The target is an ABM domain-containing protein from Gammaproteobacteria.

Target sequence: MNQTNTVFEILKWKSKSEVSDEQMISAVNVMVADLTTLQGFLNQTLYKDSNGFWVDVYYWETEQNAHDSNGAMADKASFKDLMGLTRA

Starting nanobody, numbered sequentially along the chain: QVQLQESGGGLVQAGGSLRLSCAASGRTISDYTMGWFRKAPGKEREFVAAIIGGGDNTYYADSVKGRFAFSRDNAKNTVYLQMNSLKPEDTAVYYCVALFGFFFGLFEAESWDYWGQGTQVTVSS

Predicted starting complex, target first:
């Protein structure tokens, strides 16, 4: 039957102090390559705001697709590497 | 919508242990990323721990790693934070949190969609 409307998510973080903008962008791009293999992934756009926060917008065909990505990505090296660059 | 209710807080002496529980209602949490934050007076909310949806992968703040253990019991729709070797600096209100959708930005309080009311943990010296 009909799916719900396209879902987007906005997430926000800071990198560790030693991580360059280029390094963060590269790590996100590697993770996005893995996301493109998942059911319902549509698009992603990465920003850095004036306060130094990274802001990432993710688009999915359905709410369930976005939700299922959590388990699919949890063990990926790309995700683990990205988490290692973010400030705890 | 999901509703989160923490329990298990209290007064404990330094070196002691507590187990916090967070019961969820309204939705099944097995695929949700769940977390714990804490707020001490005069401090910003601080990331404590997360357990990733769809599995048992966990992340901890450096200040609690090795002392705290996060687990999920899907049959009870509940998550637990086992807190061992407690220190006075662990004194805070502890909040159970949940994240809907694709997860990262776990360490920032603003990334988390759902928050419980909090449970007080007080560690005396």
């Amino acid at each position: 039957m009909n799916q719900t409307n396209t879902v987007f998510e906005i997430l926000k973080w800071k990198s560790k102090s030693e991580v360059s903008d280029e390094q963060m962008i590269s790590a996100v791009n590697v993770m996005v390559a893995d996301l493109t293999t998942l059911q319902g992934f549509l698009n992603q756009t990465l920003y850095k705001d004036s306060n130094g926060f990274w802001v990432d917008v993710y688009y999915w065909e359905t709410e369930q697709n976005a939700h299922d990505s959590n388990g699919a990505m949890a063990d990926k090296a790309s995700f683990k590497d990205l988490m290692g660059l973010t400030r705890a | 919508q999901v509703q989160l209710q923490e329990s298990g807080g209290g007064l404990v002496q330094a070196g002691g242990s507590l187990r916090l529980s967070c019961a969820a209602s309204g939705r099944t949490i097995s695929d949700y990323t769940m977390g714990w934050f804490r707020k001490a007076p005069g401090k910003e909310r601080e990331f404590v721990a997360a357990i990733i949806g769809g599995g048992d992968n966990t992340y901890y703040a450096d200040s609690v790693k090795g002392r705290f253990a996060f687990s999920r019991d899907n049959a009870k729709n509940t998550v637990y934070l086992q807190m061992n070797s407690l220190k006075p600096e662990d004194t805070a209100v502890y909040y159970c949190v949940a994240l809907f959708g694709f997860f990262f930005g776990l360490f920032e309080a603003e990334s988390w969609d759902y928050w419980g009311q909090g449970t007080q943990v007080t560690v005396s010296s």

All structures and outcomes here are computed predictions, with no affinity measurements behind them.

## Tyr32Phe

Tyr32Phe, in CDR1 of the starting design, leaves predicted binding essentially unchanged. The tyrosine rests against His67 on a target helix, whereas phenylalanine only grazes it. The binder's Asp31 also stops packing there, but moves away from the like-charged target Asp68. These shifts may offset one another, and the starting design remains the parent.

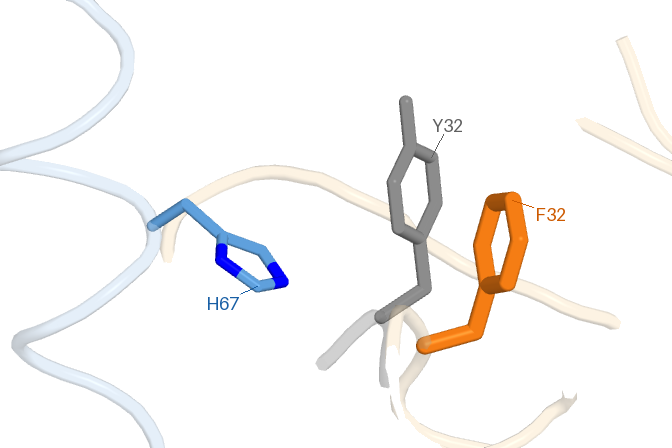
Tyr32Phe beside target His67, with the old side chain in gray, the new one in orange and target residues in blue. The close-ups each come from a single predicted structure, whose polar contacts are dashed; the text goes by what most predictions agree on, which may be fewer bonds.

## Phe104Gly

Replacing a CDR3 ring through Phe104Gly brings neither a predicted gain nor a loss. Phe104 lies in a hydrophobic patch formed by target Leu11, Trp13, Tyr58, Phe79 and Met83, which glycine can hardly reach. The binder's Phe103 picks up target Met73, perhaps compensating, though the contacts do not fully explain why so much packing is dispensable. The parent keeps Phe104.

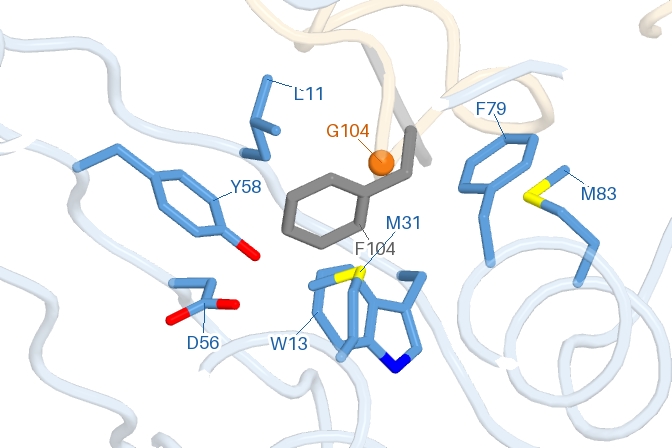
Phe104Gly among target Leu11, Trp13, Tyr58, Phe79 and Met83.

## Gly54Asn

Gly54Asn in CDR2 is predicted to be neutral. The glycine only skims target Gly71, and asparagine finds no lasting partner for its amide. The binder's Gly53 loses its backbone hydrogen bond to Gly71, while its Ile52 gains contact with target Phe79. The replacement is not kept.

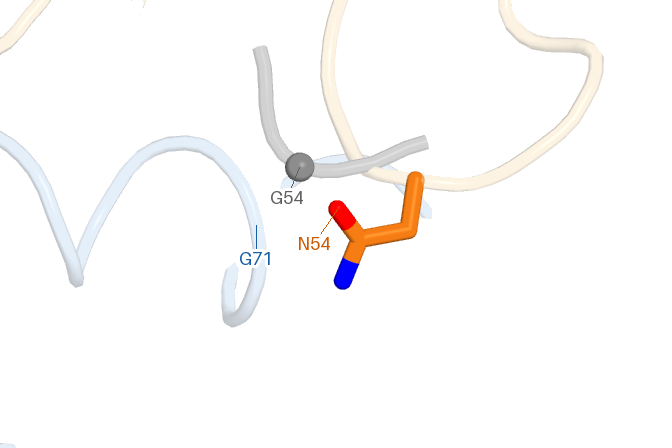
Gly54Asn near target Gly71.

## Phe100Gly and Gly101Met

Together, Phe100Gly and Gly101Met in CDR3 make no appreciable predicted difference. Removing the ring gives up packing against target Glu63, but Met101 reaches both Glu63 and Glu9 and preserves the backbone hydrogen bond to target Asn70. The methionine may be taking over from its neighbor, although the two effects cannot be separated. The parent stands.

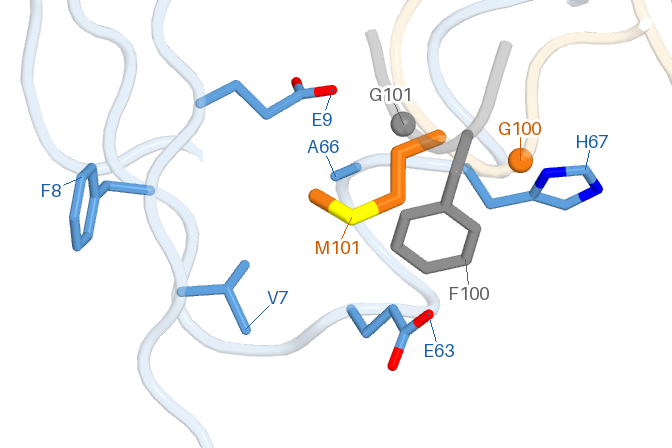
Phe100Gly and Gly101Met with target Glu9, Glu63, Ala66 and His67.

## Gly53Ala

With Gly53Ala in CDR2, predicted binding holds level. Glycine's backbone hydrogen bond to target Gly71 gives way to glancing contacts with Gly71, His67 and Asn70. That bond also disappears in several other neutral variants, so it seems to contribute little. Gly53 is retained.

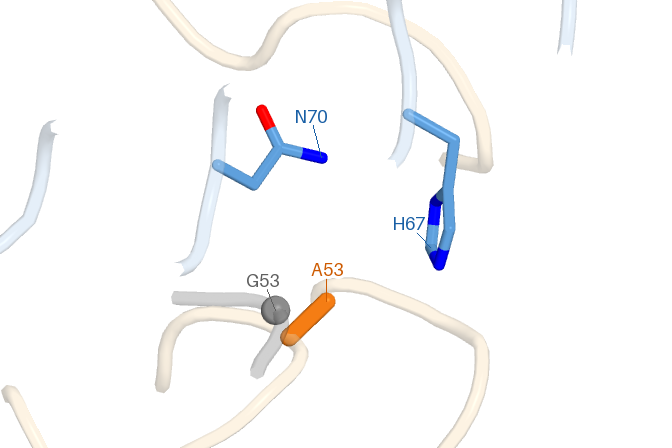
Gly53Ala next to target His67 and Asn70.

## Phe102Leu

The CDR3 replacement Phe102Leu scarcely moves the prediction. Phe102 sits among target Met31, Leu35, Tyr58, Ser69 and Met73, and leucine keeps all but Met31. CDR2 loses contacts with target Gly71, Ala74 and Asp75, while the binder's Phe103 and Glu110 gain packing. The pocket apparently accepts an aliphatic side chain as well as an aromatic one. The parent is unchanged.

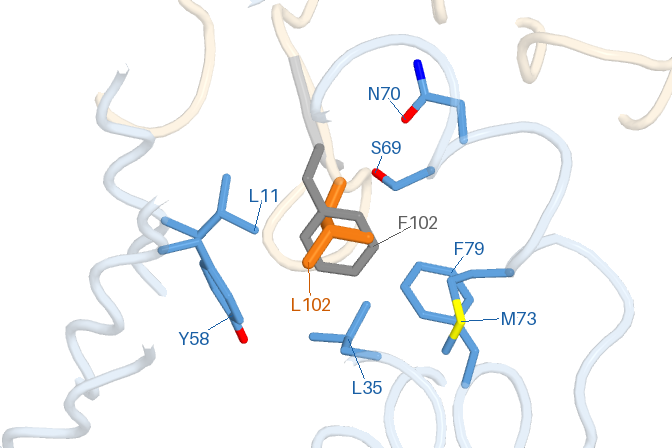
Phe102Leu surrounded by target Leu35, Tyr58, Ser69 and Met73.

## Phe104Arg

Phe104Arg in CDR3 gives a predicted loss. The variant cannot be placed reliably on the target, so its contacts are unknown. Since glycine is tolerated here, losing the ring is an unlikely explanation by itself. More probably, the patch around target Leu11, Trp13 and Met83 resists a long, charged side chain that would have to shed water to enter. Phe104 stays.

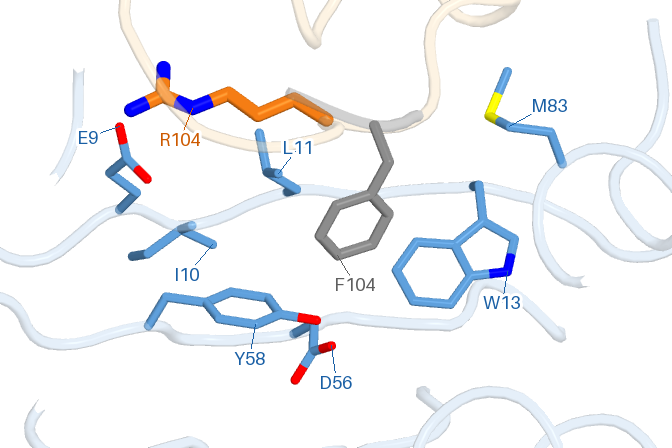
Phe104Arg, with the variant laid onto the parent's pose, near target Leu11, Trp13, Tyr58 and Met83.

## Ser111Asn

A predicted gain follows from Ser111Asn, late in CDR3. Serine hydrogen-bonds to the backbone of Lys12 on a target strand. Asparagine keeps that bond and also leans against target Leu11, and the binder's Asp31 adds a hydrogen bond to target His67. The larger amide plausibly fits the strand more snugly while still satisfying its backbone. This variant becomes the parent.

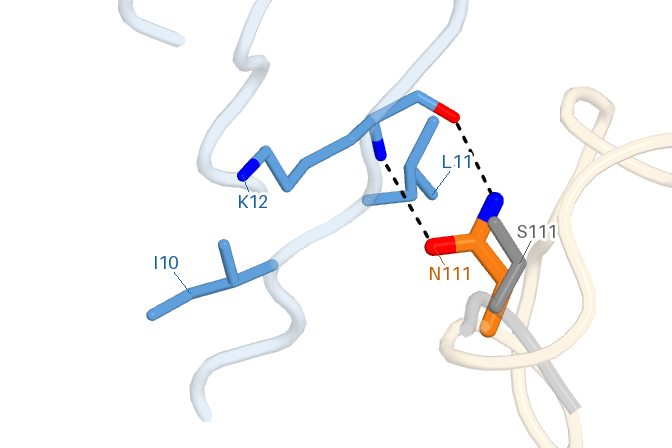
Ser111Asn alongside target Ile10, Leu11 and Lys12.

## Asp31Asn

On the Asn111 parent, Asp31Asn in CDR1 yields no clear predicted change. Aspartate packs against target His67 and hydrogen-bonds to it through both side chain and backbone. Asparagine retains the packing but swaps those bonds for a backbone bond to target Asn70. The exchange looks roughly even, and the parent keeps Asp31.

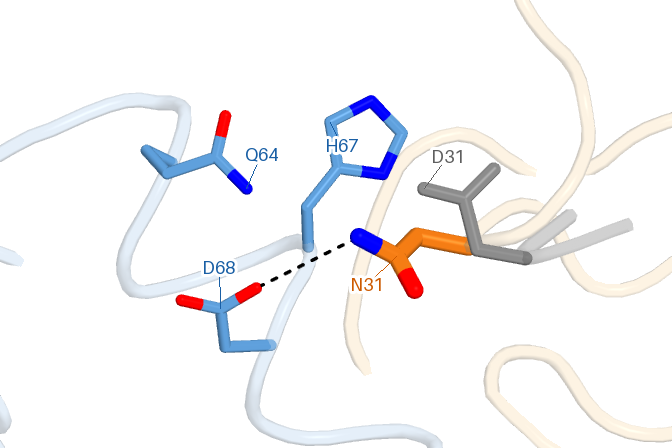
Asp31Asn with target Gln64, His67 and Asp68.

## Phe100Arg and Phe103Leu

Combining Phe100Arg and Phe103Leu in CDR3 produces a predicted gain. In the parent, Phe100 lies along target Glu63, Gln64 and His67. Arginine keeps the Glu63 packing and the backbone hydrogen bond to His67, and adds a salt bridge to Glu63. Leu103 touches target Leu11, as phenylalanine does, and gains a backbone hydrogen bond to target Asn70.

A positive charge is a natural match for the glutamate, but neither replacement is tested alone, so the credit belongs to the pair. Both are carried forward.

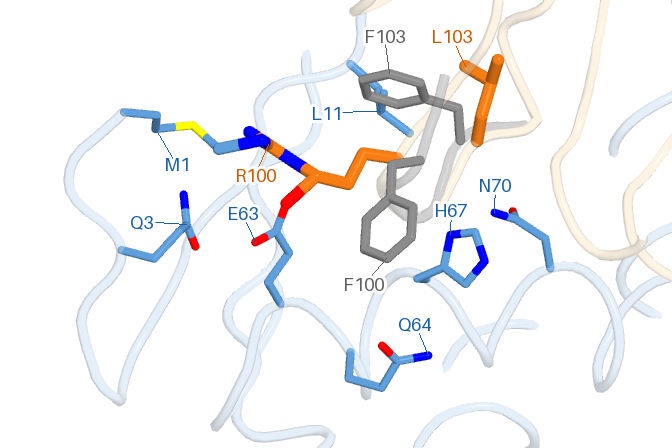
Phe100Arg and Phe103Leu with target Leu11, Glu63, Gln64, His67 and Asn70.

## Leu99Arg

Leu99Arg, also in CDR3, is a predicted gain. Leucine makes only faint contact with target His67 and Asn70, whereas the longer arginine settles against target Leu11. The binder's Arg100 now packs against His67 and its Glu110 forms a salt bridge with target Lys12, though its Phe102 loses target Trp60. Arginine's reach probably helps, and its charge may suit the nearby target Glu9. Arg99 joins the parent.

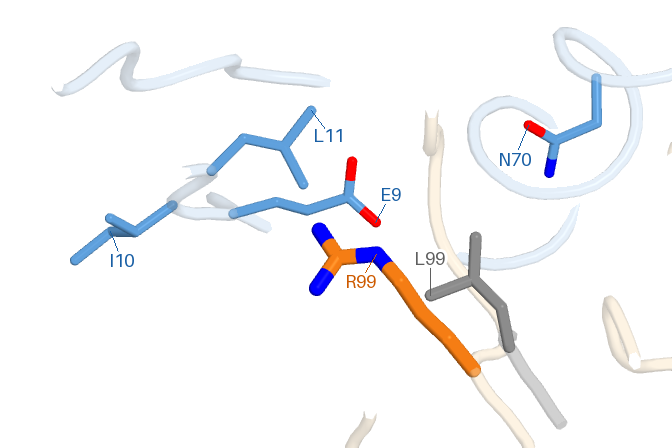
Leu99Arg near target Glu9, Ile10, Leu11 and Asn70.

## Thr33Asp and Arg100Val

Thr33Asp in CDR1, paired with Arg100Val in CDR3, results in a predicted loss. Asp33 hydrogen-bonds to target Asn70, which threonine only brushes. Val100 still touches target His67 but gives up the backbone bond to it, along with the packing and salt bridge at target Glu63. The binder's Leu103 also loses its bond to Asn70.

Removing a positive charge and adding a negative one may both be unwelcome near this acidic surface, but the pair does not reveal which matters. Neither is kept.

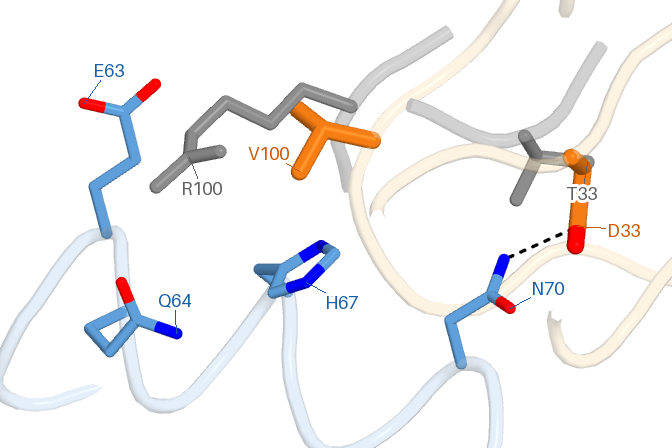
Thr33Asp and Arg100Val with target Glu63, Gln64, His67 and Asn70.

## Gly101Ile

For Gly101Ile in CDR3, the outcome is a predicted loss. Isoleucine reaches target Ala66, but the backbone hydrogen bond to target Asn70 passes from position 101 to the binder's Phe102. Packing also disappears between binder Arg99 and target Leu11, Phe102 and target Met73, and binder Ile52 and target Phe79.

Methionine is tolerated here alongside Phe100Gly, so glycine is not always required. The stiffer, branched isoleucine may displace the loop, particularly beside a large Arg100. The parent keeps Gly101.

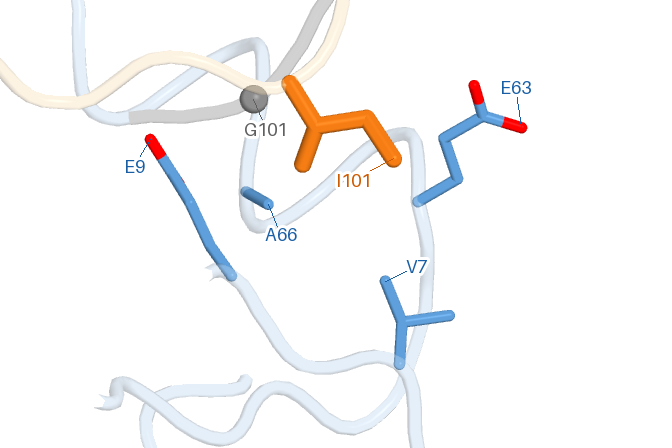
Gly101Ile among target Val7, Glu9, Glu63 and Ala66.

## Tyr59Trp

Enlarging a CDR2 ring through Tyr59Trp leaves the prediction about where it is. Tyrosine contacts Met83 on a target helix, and tryptophan extends across Phe79 and Lys80 as well. Meanwhile the binder's Phe102 trades target Phe79 for Leu11 and Trp60, and its Arg99 loses Leu11. The bigger ring seems to redistribute packing without a net benefit, and Tyr59 remains.

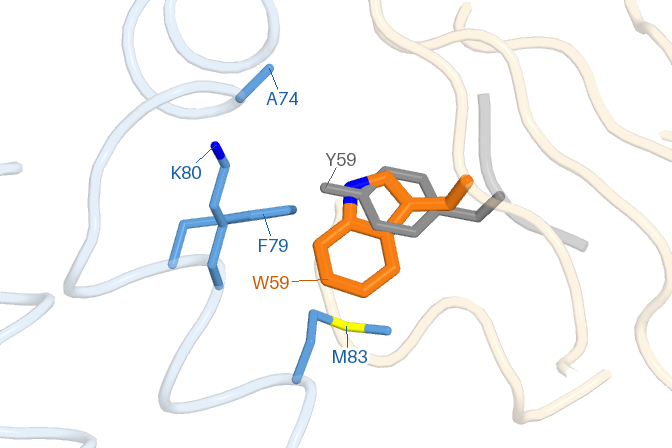
Tyr59Trp against target Ala74, Phe79, Lys80 and Met83.

## Asn111Ala

Asn111Ala in CDR3 causes a large predicted loss. Alanine keeps neither the hydrogen bond to the target's Lys12 backbone nor the packing against its Leu11. The disturbance spreads along the loop: Arg99 loses Leu11, Arg100 its backbone bond to target His67, and Phe102 its contact with target Met73, although some new contacts form. This suggests that Asn111 helps position the rest of CDR3. The variant is dropped.

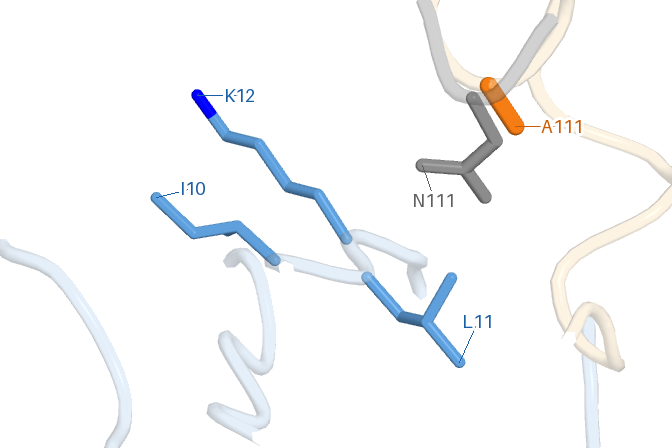
Asn111Ala beside target Ile10, Leu11 and Lys12.

## Asn111Asp

At the same position, Asn111Asp gives a predicted loss, smaller than alanine's. Aspartate preserves the hydrogen bond to the target's Lys12 backbone and the Leu11 packing, and even adds packing against Lys12, so the contacts do not account for the result. Possibly a carboxylate is costly to bury against the strand, or the amide's ability to donate hydrogen bonds matters. Asn111 stays in the parent.

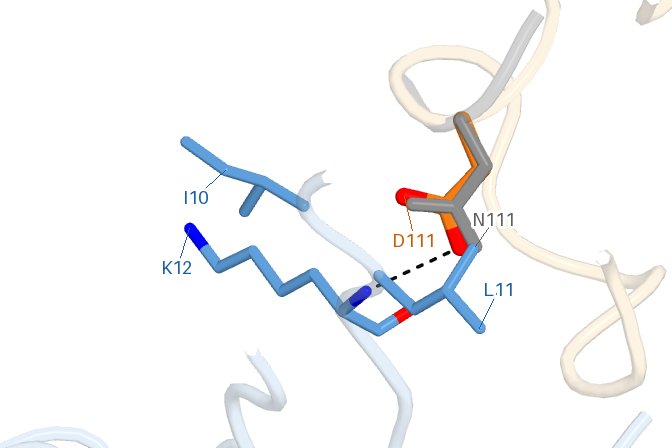
Asn111Asp with target Ile10, Leu11 and Lys12.

## Asp31Asn on a later parent

In the parent carrying Arg99, Arg100, Leu103 and Asn111, Asp31Asn delivers a predicted gain. Here aspartate makes only slight contact with target Gln64 and His67. Asparagine packs against His67, hydrogen-bonds to the backbones of target His67 and Gly71, and uses its own backbone to bond to target Asn70. The binder's Arg99 also gains a hydrogen bond to the backbone of target Ile10.

Unlike aspartate, an amide can donate to backbone carbonyls, and it brings no negative charge near target Asp68. The earlier neutral result probably reflects a parent in which Asp31 has good bonds of its own to lose. Asn31 is carried forward.

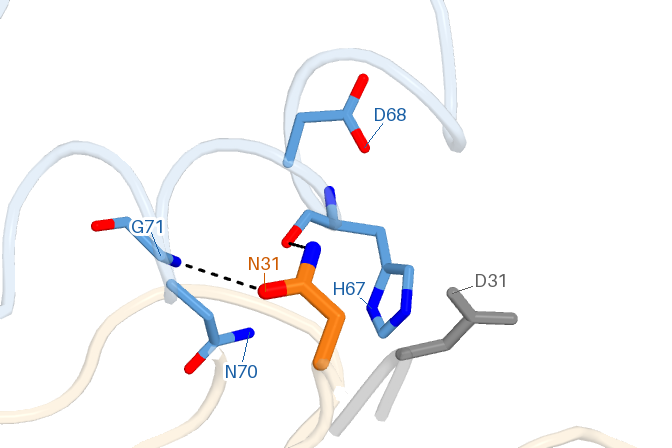
Asp31Asn, with the old binder laid onto the new pose, near target His67, Asp68, Asn70 and Gly71.

## The resulting design

The best design overall carries Asp31Asn, Leu99Arg, Phe100Arg, Phe103Leu and Ser111Asn. It shows a large predicted gain over the start, and its interface is modelled with confidence.

Final sequence: QVQLQESGGGLVQAGGSLRLSCAASGRTISNYTMGWFRKAPGKEREFVAAIIGGGDNTYYADSVKGRFAFSRDNAKNTVYLQMNSLKPEDTAVYYCVARRGFLFGLFEAENWDYWGQGTQVTVSS

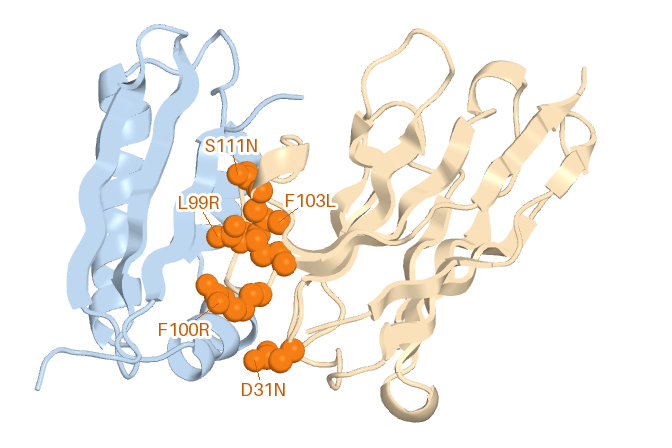
The whole final complex, with the target in pale blue, the binder in pale orange and side chains that differ from the start as orange spheres.

## What the target wants from a binder

The predictions favor a hydrophobic CDR3 tip flanked by well-matched polar residues. Binder Phe102 occupies the pocket around target Met31, Leu35, Tyr58 and Met73, while Phe104 covers target Leu11, Trp13, Phe79 and Met83, supported by binder Leu103 and Leu106. Leucine is tolerated at 102, and even glycine at 104, in the starting design.

Positive charge suits the target's acidic flank. In the final model, binder Arg99 forms a salt bridge with target Glu9, and Arg100 with both Glu9 and Glu63, although the benefit of Arg100 is seen only together with Leu103. Binder Glu110 supplies the opposite charge for target Lys12.

Neutral amides are favored where the target offers its backbone: binder Asn111 against the strand at Lys12, and Asn31, once CDR3 is remodelled, against the helix at His67 and Gly71. Binder Gly101 leaves room for the loop's backbone bonds to target Glu9 and Asn70.

The predictions argue against arginine at binder position 104, isoleucine at 101, aspartate at 33 combined with valine at 100, and aspartate or especially alanine at 111. The replacements tried at 32, 53, 54 and 59 bring no predicted benefit, even where they add contact.